Client: The target is coenzyme PQQ synthesis protein D (PqqD): METTGAEFRLRPDVSMAETDYGLVLLDGRNGEYWQLNDTAAQIVQRLLDGHSPDEVVRFLVSEYEVTSADAERDVAELVAGMLESGMVTR

The starting design is a 91-residue minibinder: SPIYRVNAERVKAEEAADEEEVEEIIEEALKELGDLEDYLNSLSDEDRRIFYIVFGLIIANFYKAGVEPDEKEFRTIMDLVADLIEARNAQ

Where do they meet?

Consultant: The binder's first strand pairs with the target strand around Y33 and Q35, and the loop before it lies against the target's T39, Y64 and D74. Binder helices 3 and 4 cover a face that includes the target's T19, V24, L26 and Y33. All structures and binding effects here are computed rather than measured, so they may be mistaken.

Client: The first round is E73->L. What does that substitution do?

Consultant: In helix 4, binder E73 touches target T19, D20 and Y21. It hydrogen-bonds to the backbone of D20, but also sits near that residue's negative charge. The leucine variant ranks far higher and becomes the baseline. L73 touches only T19, and binder D70 no longer sits close to target D20 either. Relief from charge repulsion probably outweighs the lost hydrogen bond.

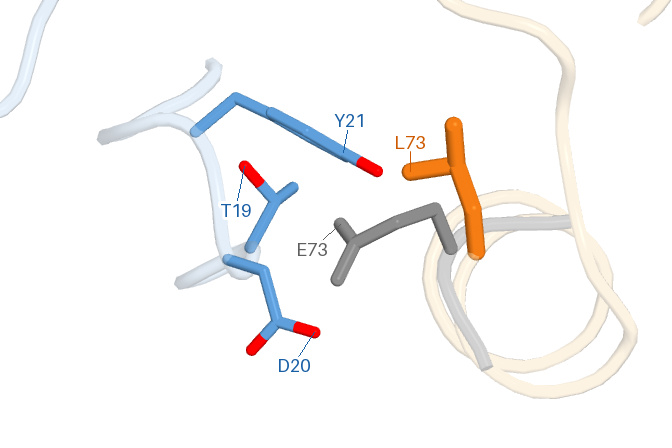
E73->L is shown beside target T19, D20 and Y21, with the old side chain gray, the new one orange and target residues blue. Only one of the repeated predictions is pictured each time, with dashes for its possible hydrogen bonds; the discussion ignores those that don't recur across predictions.

Client: What about L57->W, in helix 3?

Consultant: L57 rests against target Y33. Tryptophan here is predicted to diminish binding, so leucine stays. W57 reaches target G31 and E32 as well as Y33, and binder N61 gains contact with Y33. The added contacts don't explain the drop, though the bulky ring may fit awkwardly beside the paired strands.

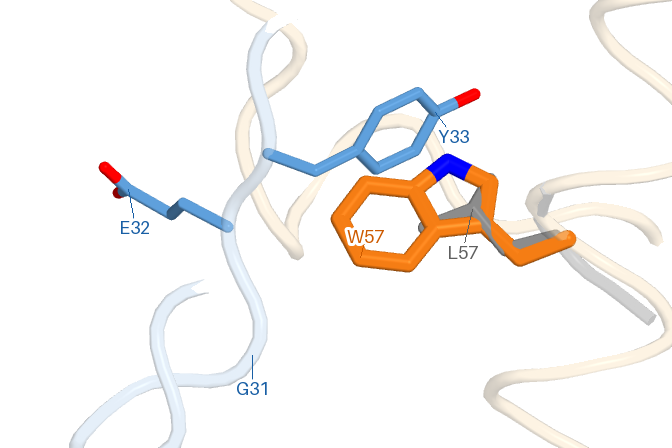
L57->W is shown with target G31, E32 and Y33.

Client: How does K12->I + L73->F fare?

Consultant: Binder K12, just past the strand, lies against target E32, while L73 meets target T19. This pair ranks lower than the baseline and is dropped. I12 still touches E32 and F73 adds target Y21, but binder F62 loses Y21 and binder K72 loses target D20. The new ring may displace its neighbors, or the positive charge near E32 may be missed; the two effects can't be separated.

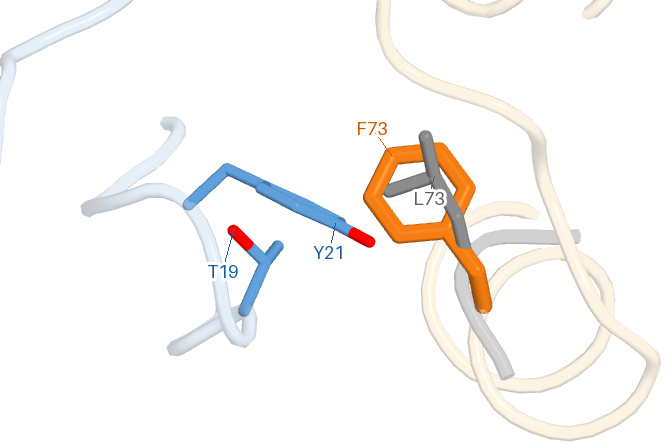
L73->F is shown with target T19 and Y21.

Client: And L80->F?

Consultant: From helix 4, L80 nestles among target S15, M16, A17, V24 and L26. The variant is a poorer predicted binder. F80 loses V24, and despite some new contacts nearby, binder V54 leaves target L26 and binder L84 leaves target G28. A branched leucine seems to match this surface better than a flat ring.

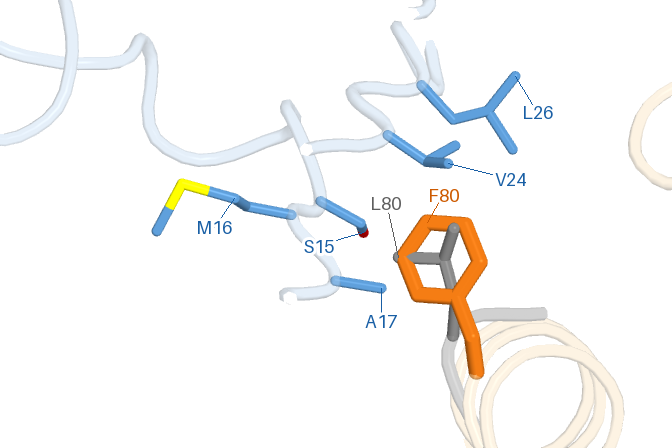
L80->F is shown with target S15, M16, A17, V24 and L26.

Client: What happens with F62->L?

Consultant: In the baseline, F62 of helix 3 spans target Y21, V24 and Q35. The substitution is predicted to diminish binding sharply. L62 retains only Q35, although binder L73 picks up Y21. Leucine probably lacks the reach and broad face needed to cover this largely hydrophobic patch.

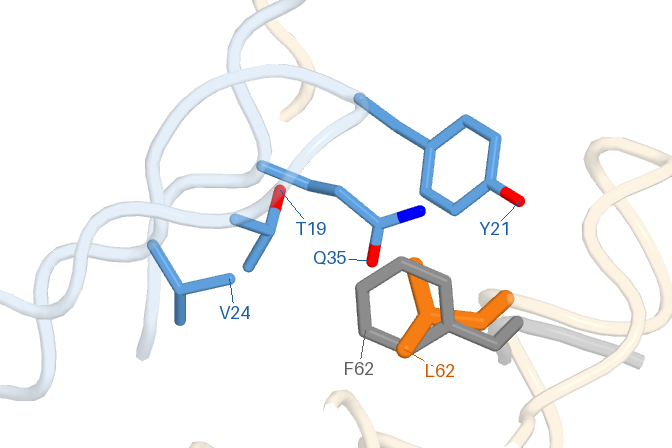
F62->L is shown with target T19, Y21, V24 and Q35.

Client: How does L57->F compare with the baseline?

Consultant: This again replaces the leucine lying on target Y33, and it ranks lower. F57 keeps that partner, and binder N61 gains contact with it, so no lost contact accounts for the result. With both aromatic replacements falling short, the position appears to prefer a smaller, aliphatic side chain.

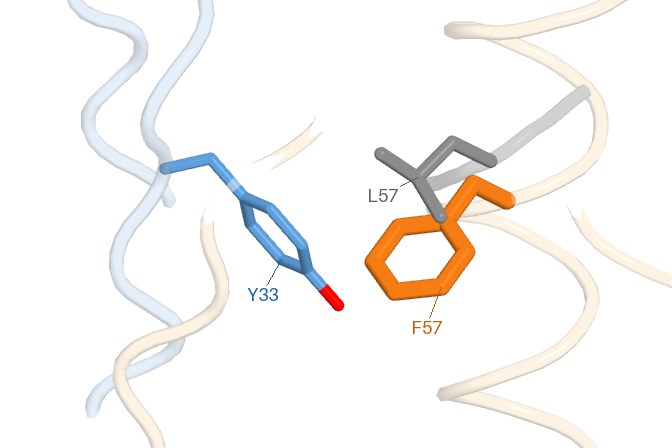
L57->F is shown with target Y33.

Client: The next round is V6->L + R88->S.

Consultant: V6, in the binder's opening loop, sits among target T39, A40, I43 and D74, while R88 in helix 4 only grazes target G28. Together the substitutions give a poorer predicted binder. L6 loses I43, and S88 has no lasting contact with the target. Leucine may suit the valine's niche badly, but this round alone can't assign the blame.

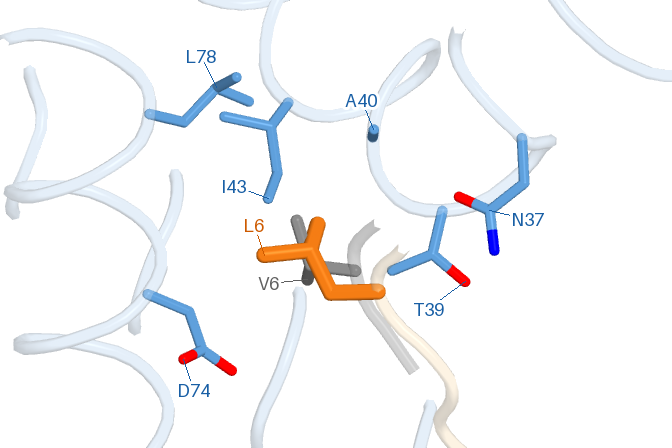
V6->L is shown with target residues including T39, A40, I43 and D74.

Client: What about I77->N + V81->I?

Consultant: Both are in helix 4, where I77 brushes target T19 and V24, and V81 brushes target L26. The variant ranks far lower. Its placement on the target is too uncertain for contacts to be described. A polar asparagine might disturb the hydrophobic packing that positions the helix, or the larger isoleucine might crowd it.

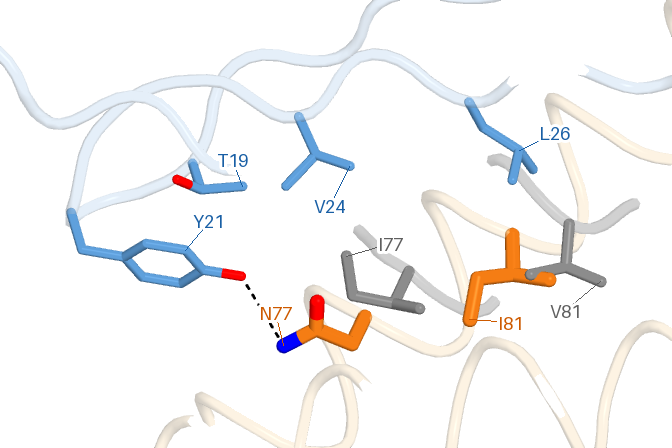
I77->N + V81->I is shown with target T19, Y21, V24 and L26.

Client: What does I58->A do?

Consultant: I58, in helix 3, presses against target Y33. Alanine makes a much poorer predicted binder. A58 still touches Y33, and binder N61 gains contact there, but binder L57 loses its hold on the ring. The isoleucine's bulk likely supports the packing around this tyrosine.

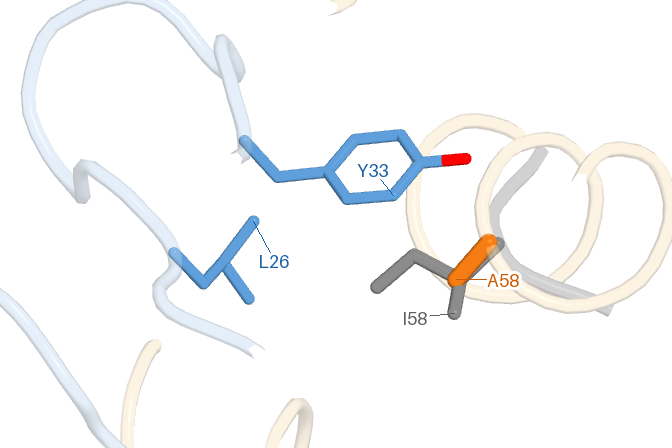
I58->A is shown with target L26 and Y33.

Client: And E14->M + L84->A?

Consultant: Binder E14 is a loop residue near the similarly charged target E32, and L84 in helix 4 contacts target L26 and G28. The pair ranks about level with the baseline, which stays unchanged. M14 has no consistent target partner, and A84 keeps only L26, which binder V81 now also contacts. Both substitutions may be harmless, or reduced repulsion may offset lost packing.

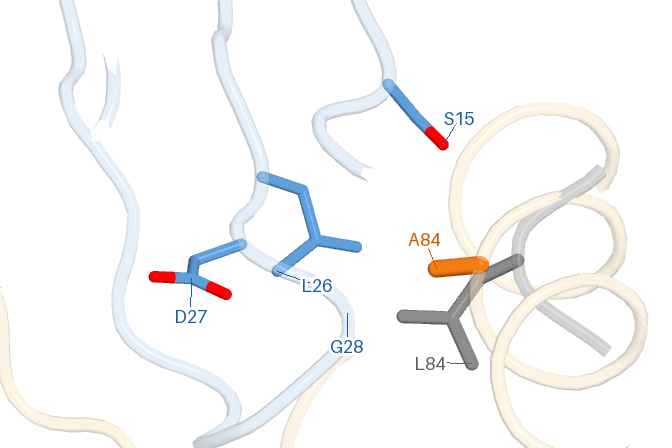
L84->A is shown with target S15, L26, D27 and G28.

Client: How about R5->G, in the opening loop?

Consultant: R5 makes a backbone hydrogen bond to target N37. Predicted binding is essentially unchanged, and the substitution isn't adopted. G5 keeps that bond and adds one to target T39. The position seems to work through its main chain, which glycine can supply too.

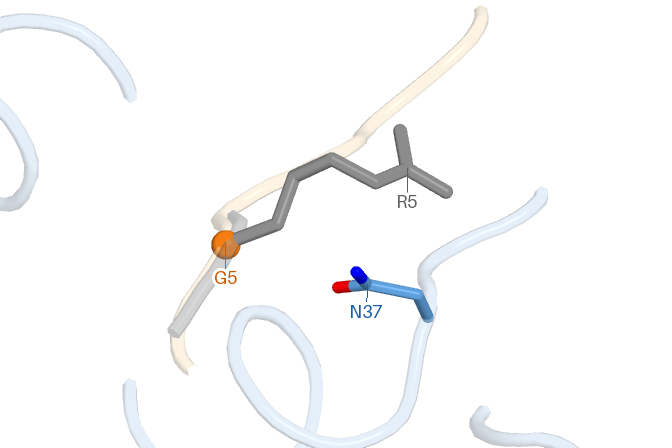
R5->G is shown with target N37.

Client: What does V6->L do by itself?

Consultant: It replaces the valine tucked against target T39, A40, I43 and D74, and it is predicted to diminish binding. The modelled pose shifts, putting L6 against target W34 and L78. Binder I3 gains target V66 and D74, while binder Y4 loses target Y64, V66 and its hydrogen bond to D74. The arrangement differs from the paired round, but both suggest that leucine is too large to sit as valine does.

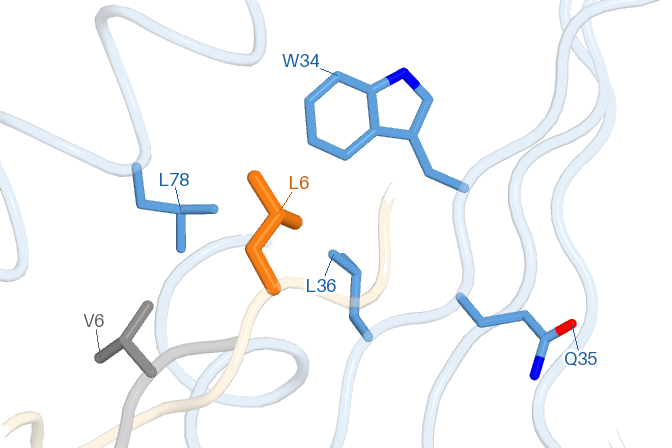
V6->L is shown with target W34, Q35, L36 and L78, with the old binder laid onto the new pose.

Client: What comes of Y4->M + L80->W?

Consultant: Y4, in the opening loop, contacts target T39, L60, Y64 and V66 and hydrogen-bonds to D74. Binder L80 covers target S15 through A17, V24 and L26. This variant ranks far lower, and no reliable bound arrangement emerges. Methionine lacks the tyrosine's ring and hydroxyl, and tryptophan is larger than the phenylalanine already disfavored at position 80, so either could be responsible.

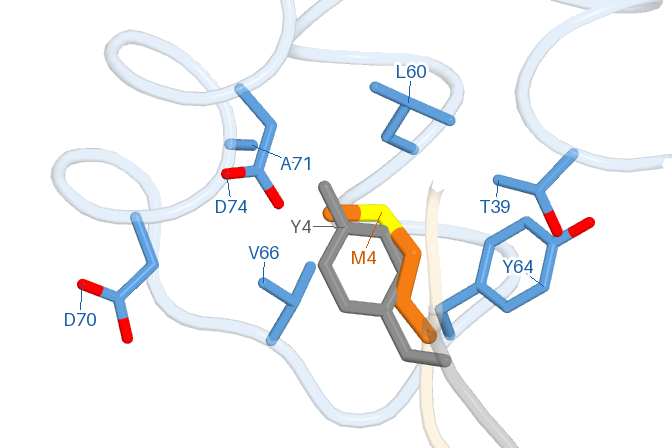
Y4->M is shown with target residues including T39, L60, Y64, V66 and D74.

Client: And N7->F + L84->A?

Consultant: N7, just before the binder's strand, lies against target N37 and holds it through backbone hydrogen bonds. Binder L84 touches target L26 and G28. The pair is predicted to boost binding, and both substitutions enter the baseline. F7 preserves the interactions with N37, while A84 keeps L26 and gives up G28. Since L84->A also appears in a neutral pair, phenylalanine may be the source of the gain, but neither substitution is isolated and the contacts offer no clear explanation.

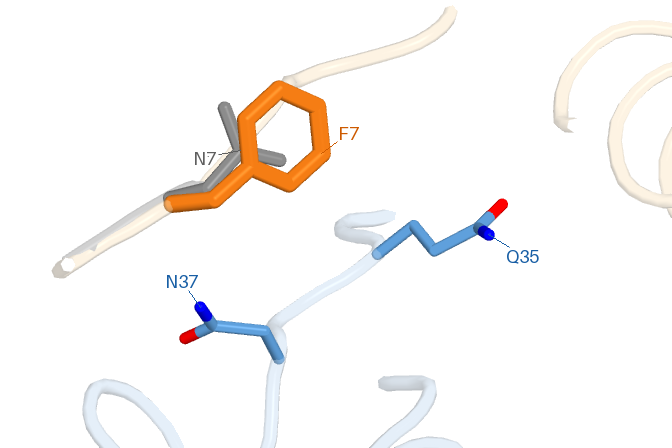
N7->F is shown with target Q35 and N37.

Client: How does I3->F fare?

Consultant: I3, in the opening loop, makes only glancing contact with target Y64. The variant is a comparable predicted binder, so isoleucine remains. F3 likewise just skims Y64, probably too far from the surface for its ring to matter.

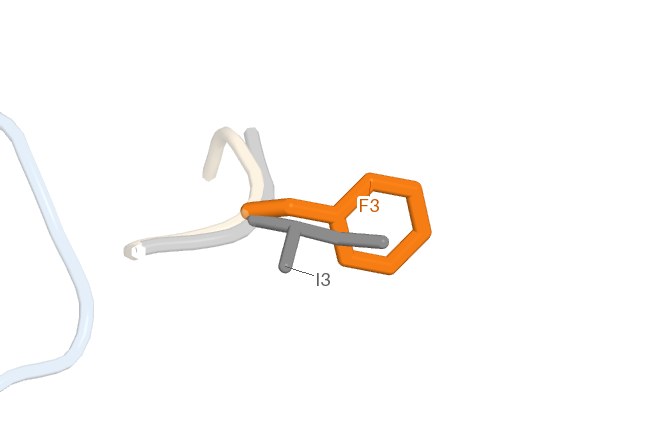
I3->F is shown with no target residue close enough to be drawn.

Client: What about A87->K?

Consultant: A87, near the end of helix 4, has no stable contact with the target. The lysine variant ranks higher and becomes the baseline. K87 reaches target D13 and hydrogen-bonds to the backbone of target V14, while binder D83 now touches and hydrogen-bonds to target S15. A long, positive side chain plausibly suits this acidic edge and extends the interface.

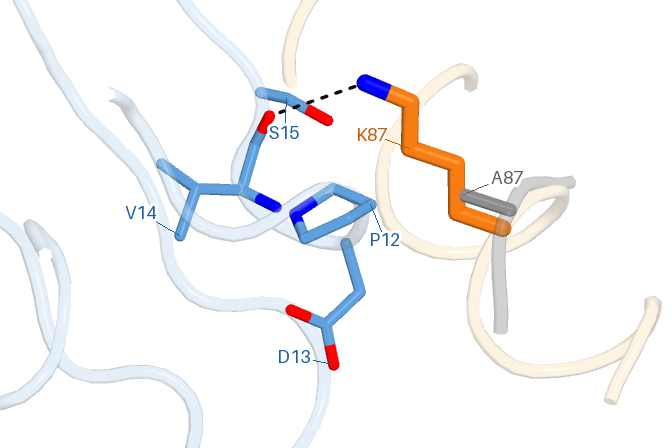
A87->K is shown with target P12, D13, V14 and S15.

Client: What happens with K12->A + D83->A?

Consultant: Binder K12 lies against target E32, and D83 in helix 4 has that hydrogen bond to target S15. The result is a far poorer predicted binder, so the baseline stands. Each alanine scarcely reaches the old partner. In the opening loop, binder P2 and Y4 both lose target Y64, and Y4 also loses target L60. The polar contacts may help seat the whole binder, though their separate contributions are unknown.

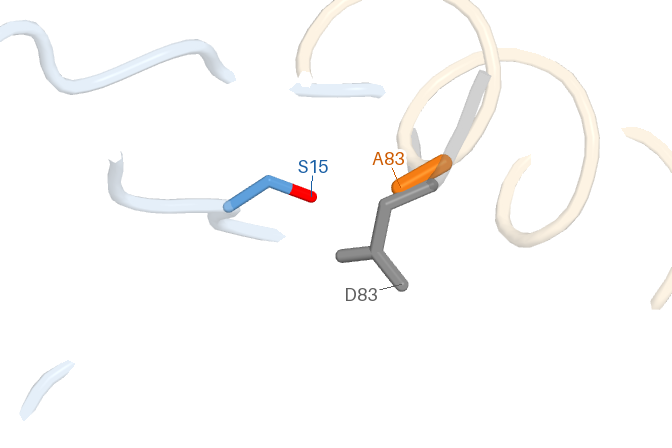
D83->A is shown with target S15.

Client: Which design ranks highest overall?

Consultant: The one carrying N7->F + E73->L + L84->A + A87->K. It ranks far higher than the start, and its interface is predicted with confidence.

Its sequence is: SPIYRVFAERVKAEEAADEEEVEEIIEEALKELGDLEDYLNSLSDEDRRIFYIVFGLIIANFYKAGVEPDEKLFRTIMDLVADAIEKRNAQ

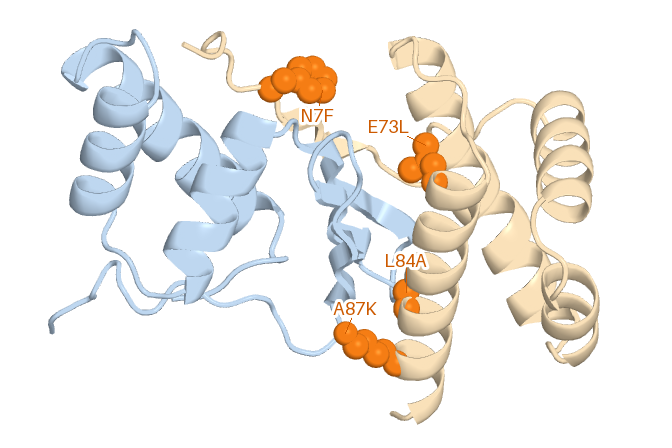
The whole final complex is shown with the target pale blue, the binder pale orange and the side chains that differ from the start as orange spheres.

Client: So what does this target want from a binder?

Consultant: The predictions favor backbone pairing from binder positions 7, 9 and 11 to target N37, Q35 and Y33, next to closely fitted hydrophobic side chains. On the binder, that means an aromatic ring at 62, isoleucine's bulk at 58, leucines at 57 and 80, and a compact valine at 6. Position 73 does best with an uncharged leucine near target D20, and 87 with a lysine reaching target D13.

Paired substitutions give less direct support for the binder's Y4, F7 and hydrophobic I77, and for its polar K12 and D83 facing target E32 and S15. Binder positions 3, 5 and 84 appear more tolerant. The predictions argue against placing negative charge beside target D20, shrinking binder residues 58 or 62, or enlarging 6, 57 or 80, even where a bigger side chain touches more of the target.